Client: The target is a TfoX N-terminal domain-containing protein from Leifsonia: MLTVRERFDDIVAAFVGLPGVTPPIAAGPRRFGSDAVRVNGSVFCMISSGERFVVKLPAQRVDELIAASTGEPFRAGRKSPMRQWLVVTDTAPGIWEALAQEAYEFTAGERG

The starting antibody Fv is: VH: EVTLKESGPALVKPTQTLTLTCTFSGFSLSTFHTGVGWIRQPPGKALEWLANIWYNDKIYYNPSLKNRLTISKDTSKNQVVLTMTNMDPVDTATYYCARSNGGLLMVWGQGTMVTVSS VL: DIQMTQSPSSLSASVGDRVTITCLASEDINGRLAWYQQKPGKAPKLLIYSGAQLKSGVPSRFSGSGSGTDYTLTISSLQPEDFATYYCQQYNRSSSTFGGGTKVEIK

Predicted structure:
Amino acid sequence: MLTVRERFDDIVAAFVGLPGVTPPIAAGPRRFGSDAVRVNGSVFCMISSGERFVVKLPAQRVDELIAASTGEPFRAGRKSPMRQWLVVTDTAPGIWEALAQEAYEFTAGERG
Amino acid sequence: EVTLKESGPALVKPTQTLTLTCTFSGFSLSTFHTGVGWIRQPPGKALEWLANIWYNDKIYYNPSLKNRLTISKDTSKNQVVLTMTNMDPVDTATYYCARSNGGLLMVWGQGTMVTVSS
Amino acid sequence: DIQMTQSPSSLSASVGDRVTITCLASEDINGRLAWYQQKPGKAPKLLIYSGAQLKSGVPSRFSGSGSGTDYTLTISSLQPEDFATYYCQQYNRSSSTFGGGTKVEIK
């Protein structure tokens, strides 16, 4: 059976072979960003401290996905949601991979 | 839950063609960066990678066996088929299929033993 | 083709021992190194990927290290369930190569 952590391992495995991608850092105690996958140094997906899958997407796309009940706002302890981050709540097969792909393309493209 | 199962003949005569089917569940080959790989292991020997087929239809073969291998997929049936021509007793092995994520073999089938003898 | 040289081919150890297994690649594999455990009659099971990333559910006594061409699997305190054969793998989307394996036997 796949836990959130096991499903995240599948995501990491799928993306670490791509140009510019680096895996989560395994050293030391866990803290914010320790379970993050990066492209060109920028985080595009991660597991949050609450064991939730979080992806970085354009703010308008985040709004669409929340309206579609695919995810919910990510706050990271703030009162206001972080506008370019989505907690993915939809567990259907393939959804996490598809959103991770969108996040990878968005984050890799930010530097043009 | 992700599972894979290999099926095919247990016994093949020298020079015949082996056809193996991998039937899997819990994932789709349309999933980004996902593939199915085939690996074999002769009794008492090391693992040897044979081929991968990917979500975007890319196919890669072990160079030393390339002229003998053909891999195909049927995404709607969750199946991958491997064909290996001109079987020889040295090809006696357990054959595994596995879900590949970025080249990592995340989940393996139980394997099927194929014996090549006259 | 990238050659993977794994050593030792076998070792004997006692419960509680620290065990170290090495894998040398014939060229820089950029950290694309995985470790698998295989018990008799069973399919291999992924333990470590990207040289040092522990797969979920794998006990913390397993660790990986190394870079470039030199990689190491360490079991810090060997347990009865760890007697198995271990394989390294260099991986990418277009090819893969396994090491020759290391059989870990109870002393």

How does it sit?

Consultant: It has no reliably predicted position on the target. All structures and binding effects here are computed, not measured in a laboratory. Numbering runs sequentially along each chain; VH and VL mark the binder's residues.

Client: What happens with VH glycine 102 to asparagine and VL glutamine 53 to arginine?

Consultant: From that unsettled start, the candidate ranks higher and becomes the current lead. VH Asn102 hydrogen-bonds to the backbone of target Ala13 and Ala14. VL Arg53 rests against target Val12 and Pro24 and hydrogen-bonds to Ser34's backbone. Either substitution could help anchor the antibody.

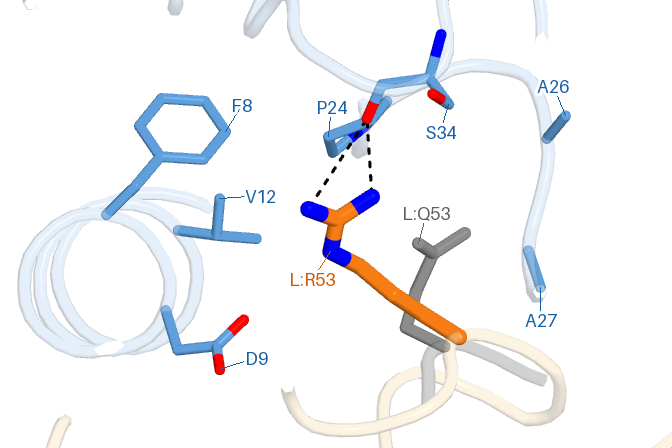
VL glutamine 53 to arginine near target Val12, Pro24 and Ser34, with the old side chain gray, the new orange and the target blue. Here and below, any dashes link polar atoms that lie close in one sampled model; the text counts only contacts that most of the models share.

Client: And VH phenylalanine 32 to isoleucine, with VL arginine 53 to glutamine?

Consultant: VH Phe32 lies against target Glu97, Ala98 and Gln101, while VL Arg53 holds the Pro24 patch. This pair ranks far lower, with no dependable placement. Shrinking both side chains may remove too much support in this background.

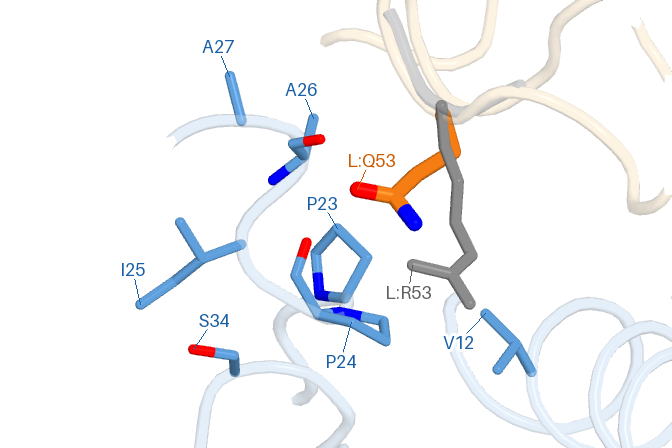
VL arginine 53 to glutamine, beside target Val12, Pro24 and Ser34.

Client: Suppose VH phenylalanine 32 to isoleucine comes with VL glycine 31 to tyrosine instead?

Consultant: VH Phe32 covers the target's Glu97 helix; VL Gly31 has no lasting contact. The ranking is about level, so the current lead stays. VH Ile32 keeps target Glu97 and Gln101 but loses Ala98, VH Arg99 loses its salt bridge to Glu97, and VL Tyr31 finds no steady partner. An aromatic ring at VH 32 seems dispensable here.

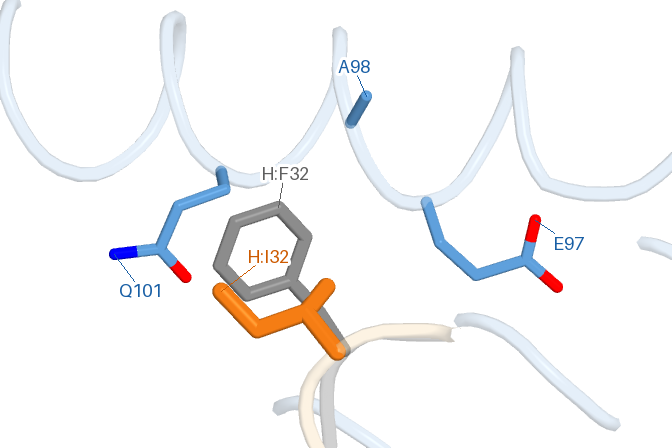
VH phenylalanine 32 to isoleucine, beside target Glu97, Ala98 and Gln101.

Client: What about VL alanine 52 to serine and VL lysine 55 to leucine?

Consultant: The originals only graze target Ala27 and Asp9, respectively. The candidate underperforms badly in silico, and its position is uncertain. Losing a positive charge near Asp9 may matter, but such faint contacts hardly explain the drop.

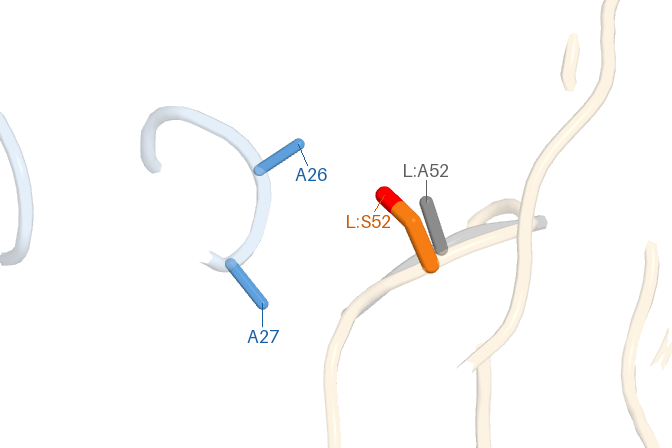
VL alanine 52 to serine, near target Ala26 and Ala27.

Client: VH phenylalanine 32 to histidine, plus VL tyrosine 49 to valine?

Consultant: VH Phe32 meets the target's Glu97 helix, and framework residue VL Tyr49 hydrogen-bonds to target Asp9 while touching Val12. The result ranks much lower, without a settled pose. Valine lacks tyrosine's reach and hydroxyl, though the more polar histidine could also contribute.

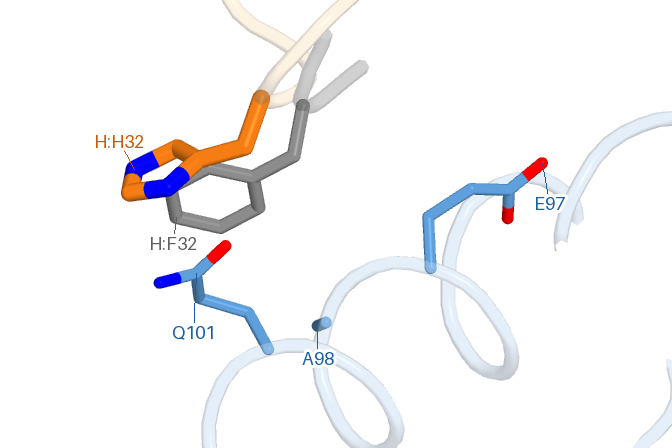
VH phenylalanine 32 to histidine, near target Glu97, Ala98 and Gln101.

Client: How about VL tyrosine 49 to lysine and VL leucine 54 to methionine?

Consultant: VL Tyr49 engages target Asp9 and Val12; VL Leu54 just brushes target Gly28. These substitutions underperform heavily in silico, leaving no clear interface. Lysine could pair with aspartate, but probably cannot replace the ring's packing.

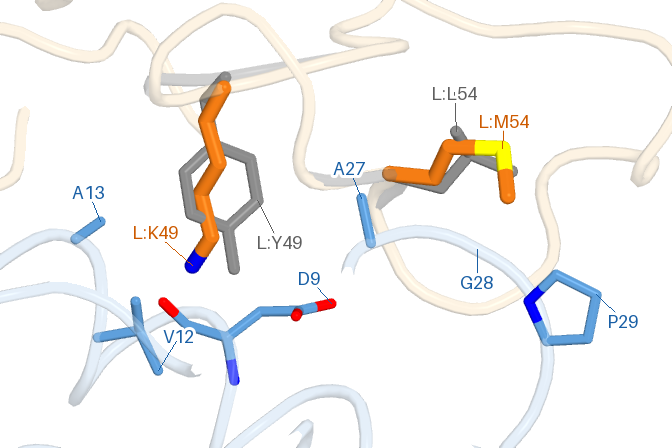
VL tyrosine 49 to lysine and leucine 54 to methionine, overlaid on the earlier pose near target Asp9, Val12 and Gly28.

Client: And VH phenylalanine 32 to leucine with VH histidine 33 to phenylalanine?

Consultant: VH Phe32 leans on the target's Glu97 helix. VH His33 nestles against target Ala14, Phe15 and Leu18 and hydrogen-bonds to Gln101. The candidate ranks far lower and cannot be placed reliably. Phenylalanine lacks histidine's hydrogen-bonding nitrogens, a plausible cause, though not isolated.

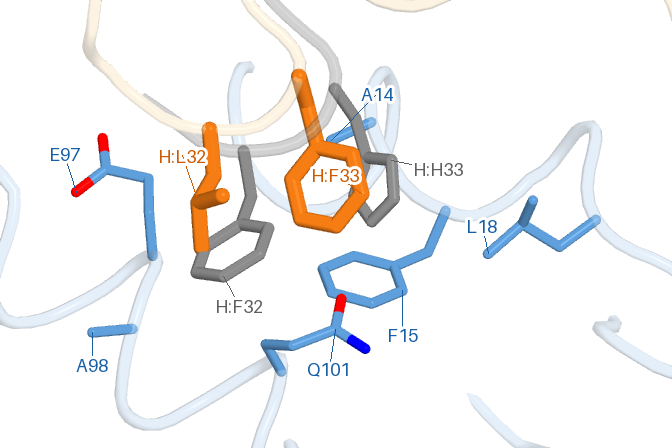
VH phenylalanine 32 to leucine and histidine 33 to phenylalanine, near target Phe15, Leu18 and Gln101.

Client: What of VH asparagine 101 to aspartate and VL arginine 53 to glutamate?

Consultant: VH Asn101 hydrogen-bonds to target Asp10's backbone and touches Ala13 and Ala14; VL Arg53 contacts target Val12, Pro24 and Ser34. This ranks sharply lower, with no trustworthy pose. Both substitutions add negative charge, which the target's acidic surface probably repels.

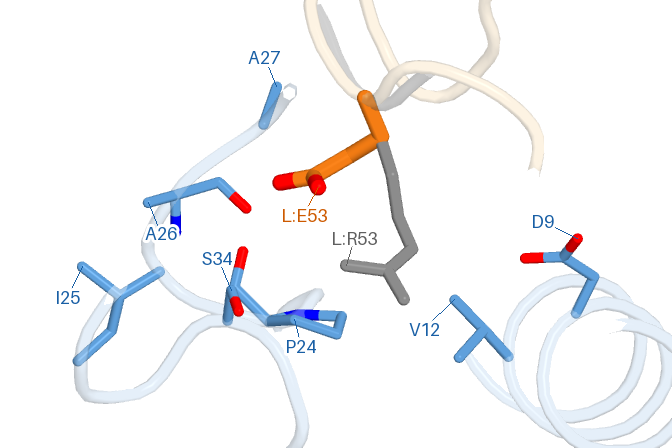
VL arginine 53 to glutamate, overlaid on the earlier pose near target Asp9, Val12 and Pro24.

Client: VH phenylalanine 32 to glutamate, alongside VL lysine 55 to arginine?

Consultant: VH Phe32 touches target Glu97, Ala98 and Gln101, and VL Lys55 skims target Asp9. In silico the pair underperforms severely, and no placement is convincing. Setting a glutamate against Glu97 is the likelier problem, since arginine preserves lysine's charge.

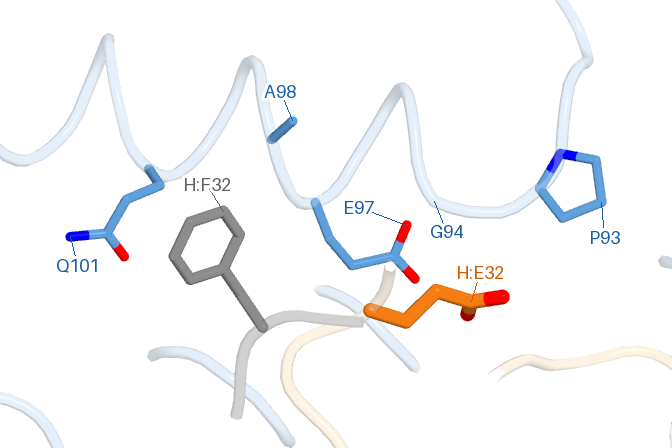
VH phenylalanine 32 to glutamate, overlaid on the earlier pose near target Glu97 and Gln101.

Client: How do VL alanine 52 to serine and VL arginine 53 to lysine fare?

Consultant: VL Ala52 scarcely reaches target Ala27, while VL Arg53 spans target Val12, Pro24 and Ser34. The candidate ranks much lower, its interface unresolved. Keeping the charge is apparently insufficient. Serine 52 appears in another poor candidate, so it may share the blame.

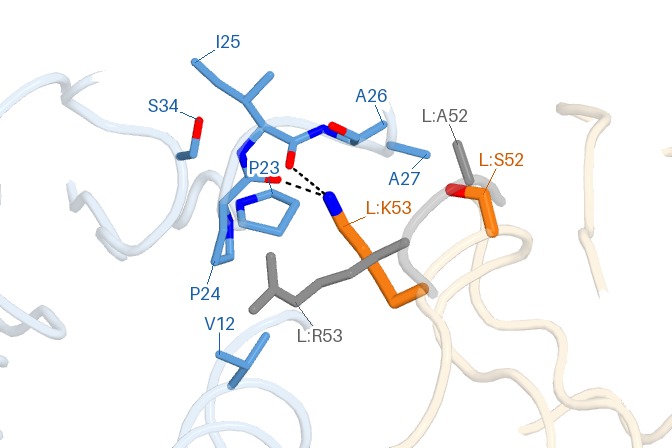
VL alanine 52 to serine and arginine 53 to lysine, near target Pro24, Ala27 and Ser34.

Client: And VH histidine 33 to serine with VH asparagine 102 to threonine?

Consultant: VH His33 links the target's Ala14 and Gln101 helices, and VH Asn102 bonds to the target backbone at Ala13 and Ala14. This combination underperforms greatly in silico, with no definite pose. Serine probably leaves a gap, and threonine may not reach that backbone.

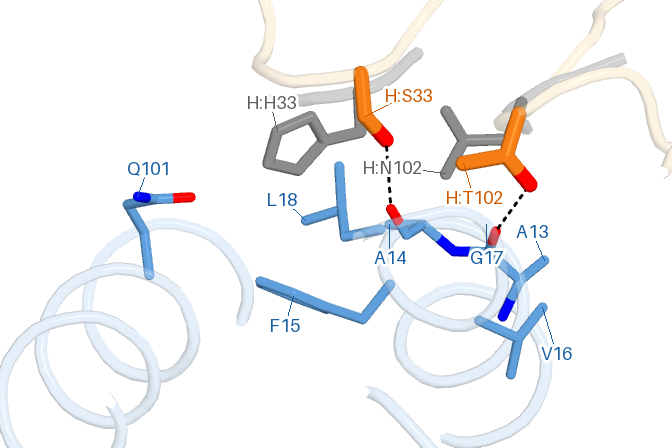
VH histidine 33 to serine and asparagine 102 to threonine, near target Ala13, Ala14 and Gln101.

Client: VH arginine 99 to asparagine, plus VL alanine 52 to isoleucine?

Consultant: VH Arg99 forms salt bridges with target Asp10 and Glu97; VL Ala52 lightly touches target Ala27. The pair ranks far lower and has no assured position. Short, neutral asparagine cannot make those bridges, and isoleucine might add crowding.

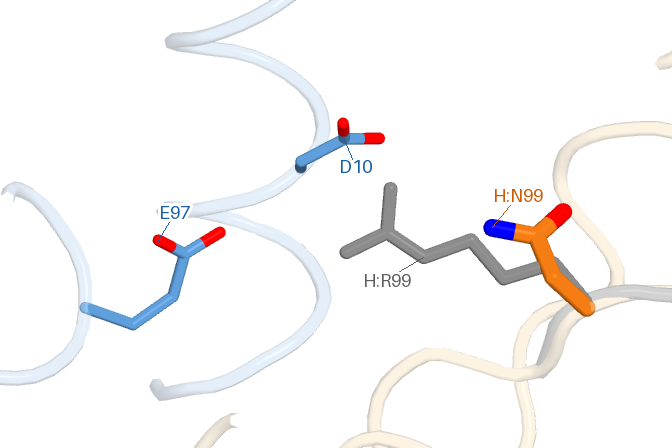
VH arginine 99 to asparagine, overlaid on the earlier pose near target Asp10 and Glu97.

Client: What about VH histidine 33 to leucine and VL serine 56 to arginine?

Consultant: VH His33 sits by target Phe15 and bonds to Gln101. VL Ser56 lies against target Arg5 and Glu6, its backbone hydrogen-bonding to Asp9. The candidate underperforms by a wide margin in silico, lacking a reliable pose. Leucine forfeits histidine's hydrogen bond, while arginine may crowd or repel Arg5.

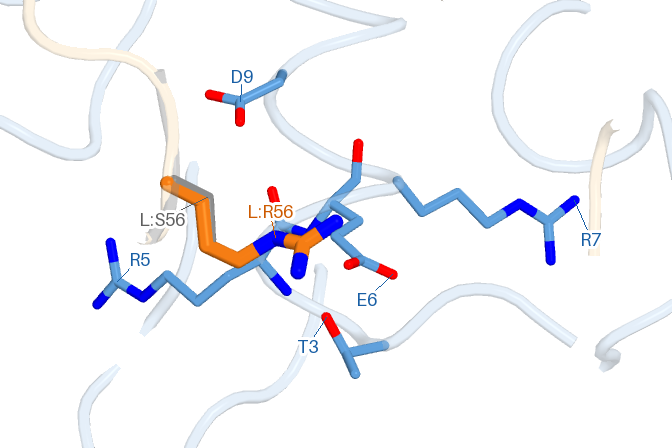
VL serine 56 to arginine, overlaid on the earlier pose near target Arg5, Glu6 and Asp9.

Client: And VL glycine 31 to tyrosine with VL tyrosine 91 to glycine?

Consultant: Neither original touches the target consistently. This candidate outperforms the current lead in silico and replaces it. The new residues also lack steady contacts, but VL Arg32 gains a hydrogen bond to target Gly17's backbone and VL Tyr49 reaches target Ala13, while VL Arg53 leaves target Val12. The benefit looks indirect, perhaps from loops resettling.

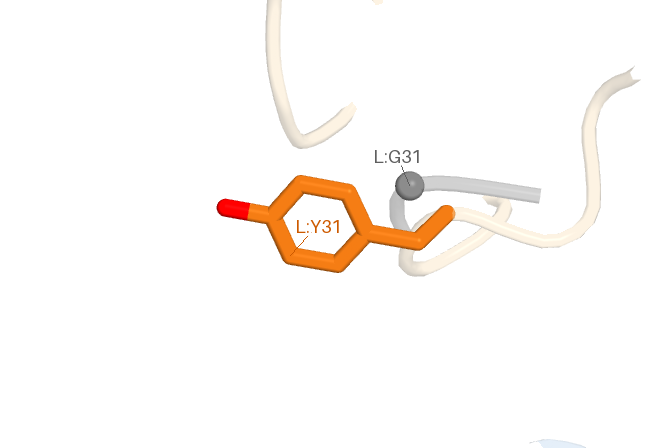
VL glycine 31 to tyrosine, with no target residue close enough to draw.

Client: VH histidine 33 to leucine, with VH asparagine 101 to leucine?

Consultant: Both originals touch target Ala14; the histidine hydrogen-bonds to target Gln101, the asparagine to target Asp10's backbone. Against the current lead this ranks far lower, with placement uncertain. Leucine side chains offer neither bond, suggesting that hydrophobic bulk alone is inadequate here.

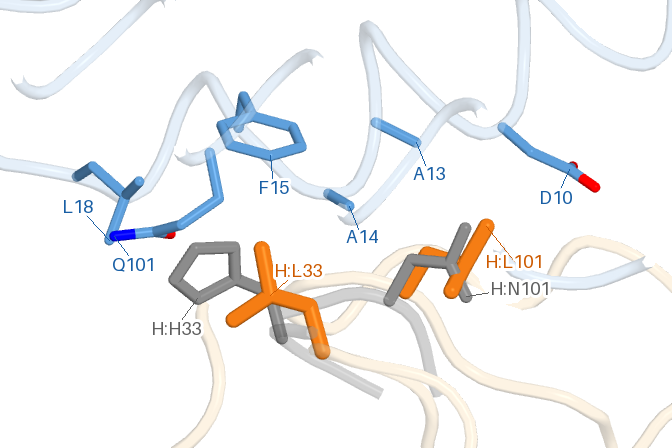
VH histidine 33 and asparagine 101 each to leucine, near target Asp10, Ala14 and Gln101.

Client: How about VH phenylalanine 32 to valine and VL arginine 53 to glutamine?

Consultant: VH Phe32 covers target Glu97, Ala98 and Gln101; VL Arg53 now touches target Pro24 and forms a salt bridge with Asp35. The candidate ranks higher and becomes the current lead. VH Val32 retains Glu97 and Gln101, and VL Gln53 rests on Pro24 and hydrogen-bonds to its backbone. VH Thr31 gains target Gly94, and VL Ser50 gains target Val16.

Smaller side chains may let their neighbours approach. The similar isoleucine and glutamine pairing ranks far lower in the earlier background, so the difference may lie in valine's size or the substitutions at VL 31 and 91.

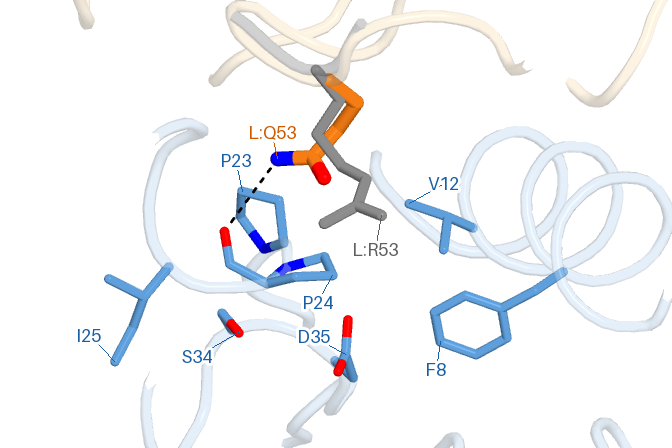
VL arginine 53 to glutamine, near target Pro24, Ser34 and Asp35.

Client: Which design is best overall?

Consultant: That one, which ranks far higher than the start and has a confidently predicted interface: VH: EVTLKESGPALVKPTQTLTLTCTFSGFSLSTVHTGVGWIRQPPGKALEWLANIWYNDKIYYNPSLKNRLTISKDTSKNQVVLTMTNMDPVDTATYYCARSNNGLLMVWGQGTMVTVSS VL: DIQMTQSPSSLSASVGDRVTITCLASEDINYRLAWYQQKPGKAPKLLIYSGAQLKSGVPSRFSGSGSGTDYTLTISSLQPEDFATYYCQQGNRSSSTFGGGTKVEIK

It carries VH Val32 and Asn102 and VL Tyr31 and Gly91, with VL 53 back to glutamine. VL Tyr31 now touches target Pro23.

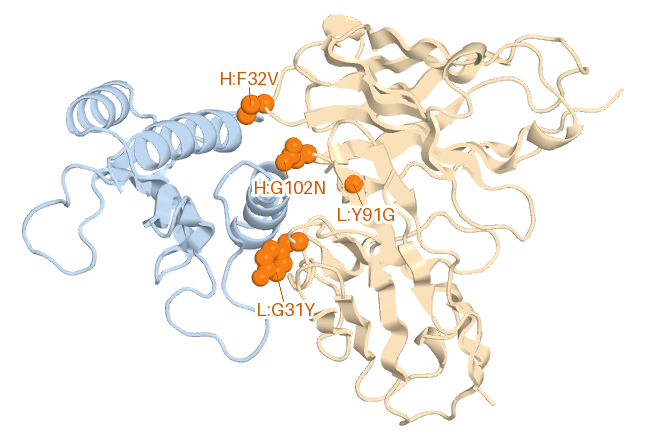
The final complex, target pale blue and binder pale orange, with side chains differing from the start as orange spheres.

Client: So what does this target want?

Consultant: The predictions favor hydrogen-bonding side chains fitted closely along the target's Arg5 to Phe15 helix. VH Asn101 and Asn102 reach its backbone, VH His33 links it to target Gln101, and aromatic VL Tyr49 and small VL Ser56 engage target Asp9. Positive charges suit its acids: VH Arg99 for target Asp10 and Glu97, and VL Lys55 for Asp9. At the edges, they favor a hydrophobic VH 32 and, depending on background, glutamine or arginine at VL 53.

They disfavor added acids near the target's acidic patches, purely hydrophobic replacements for the hydrogen-bonding residues, and bulk at VL 56. Because the substitutions come in pairs, each single-position preference remains an inference.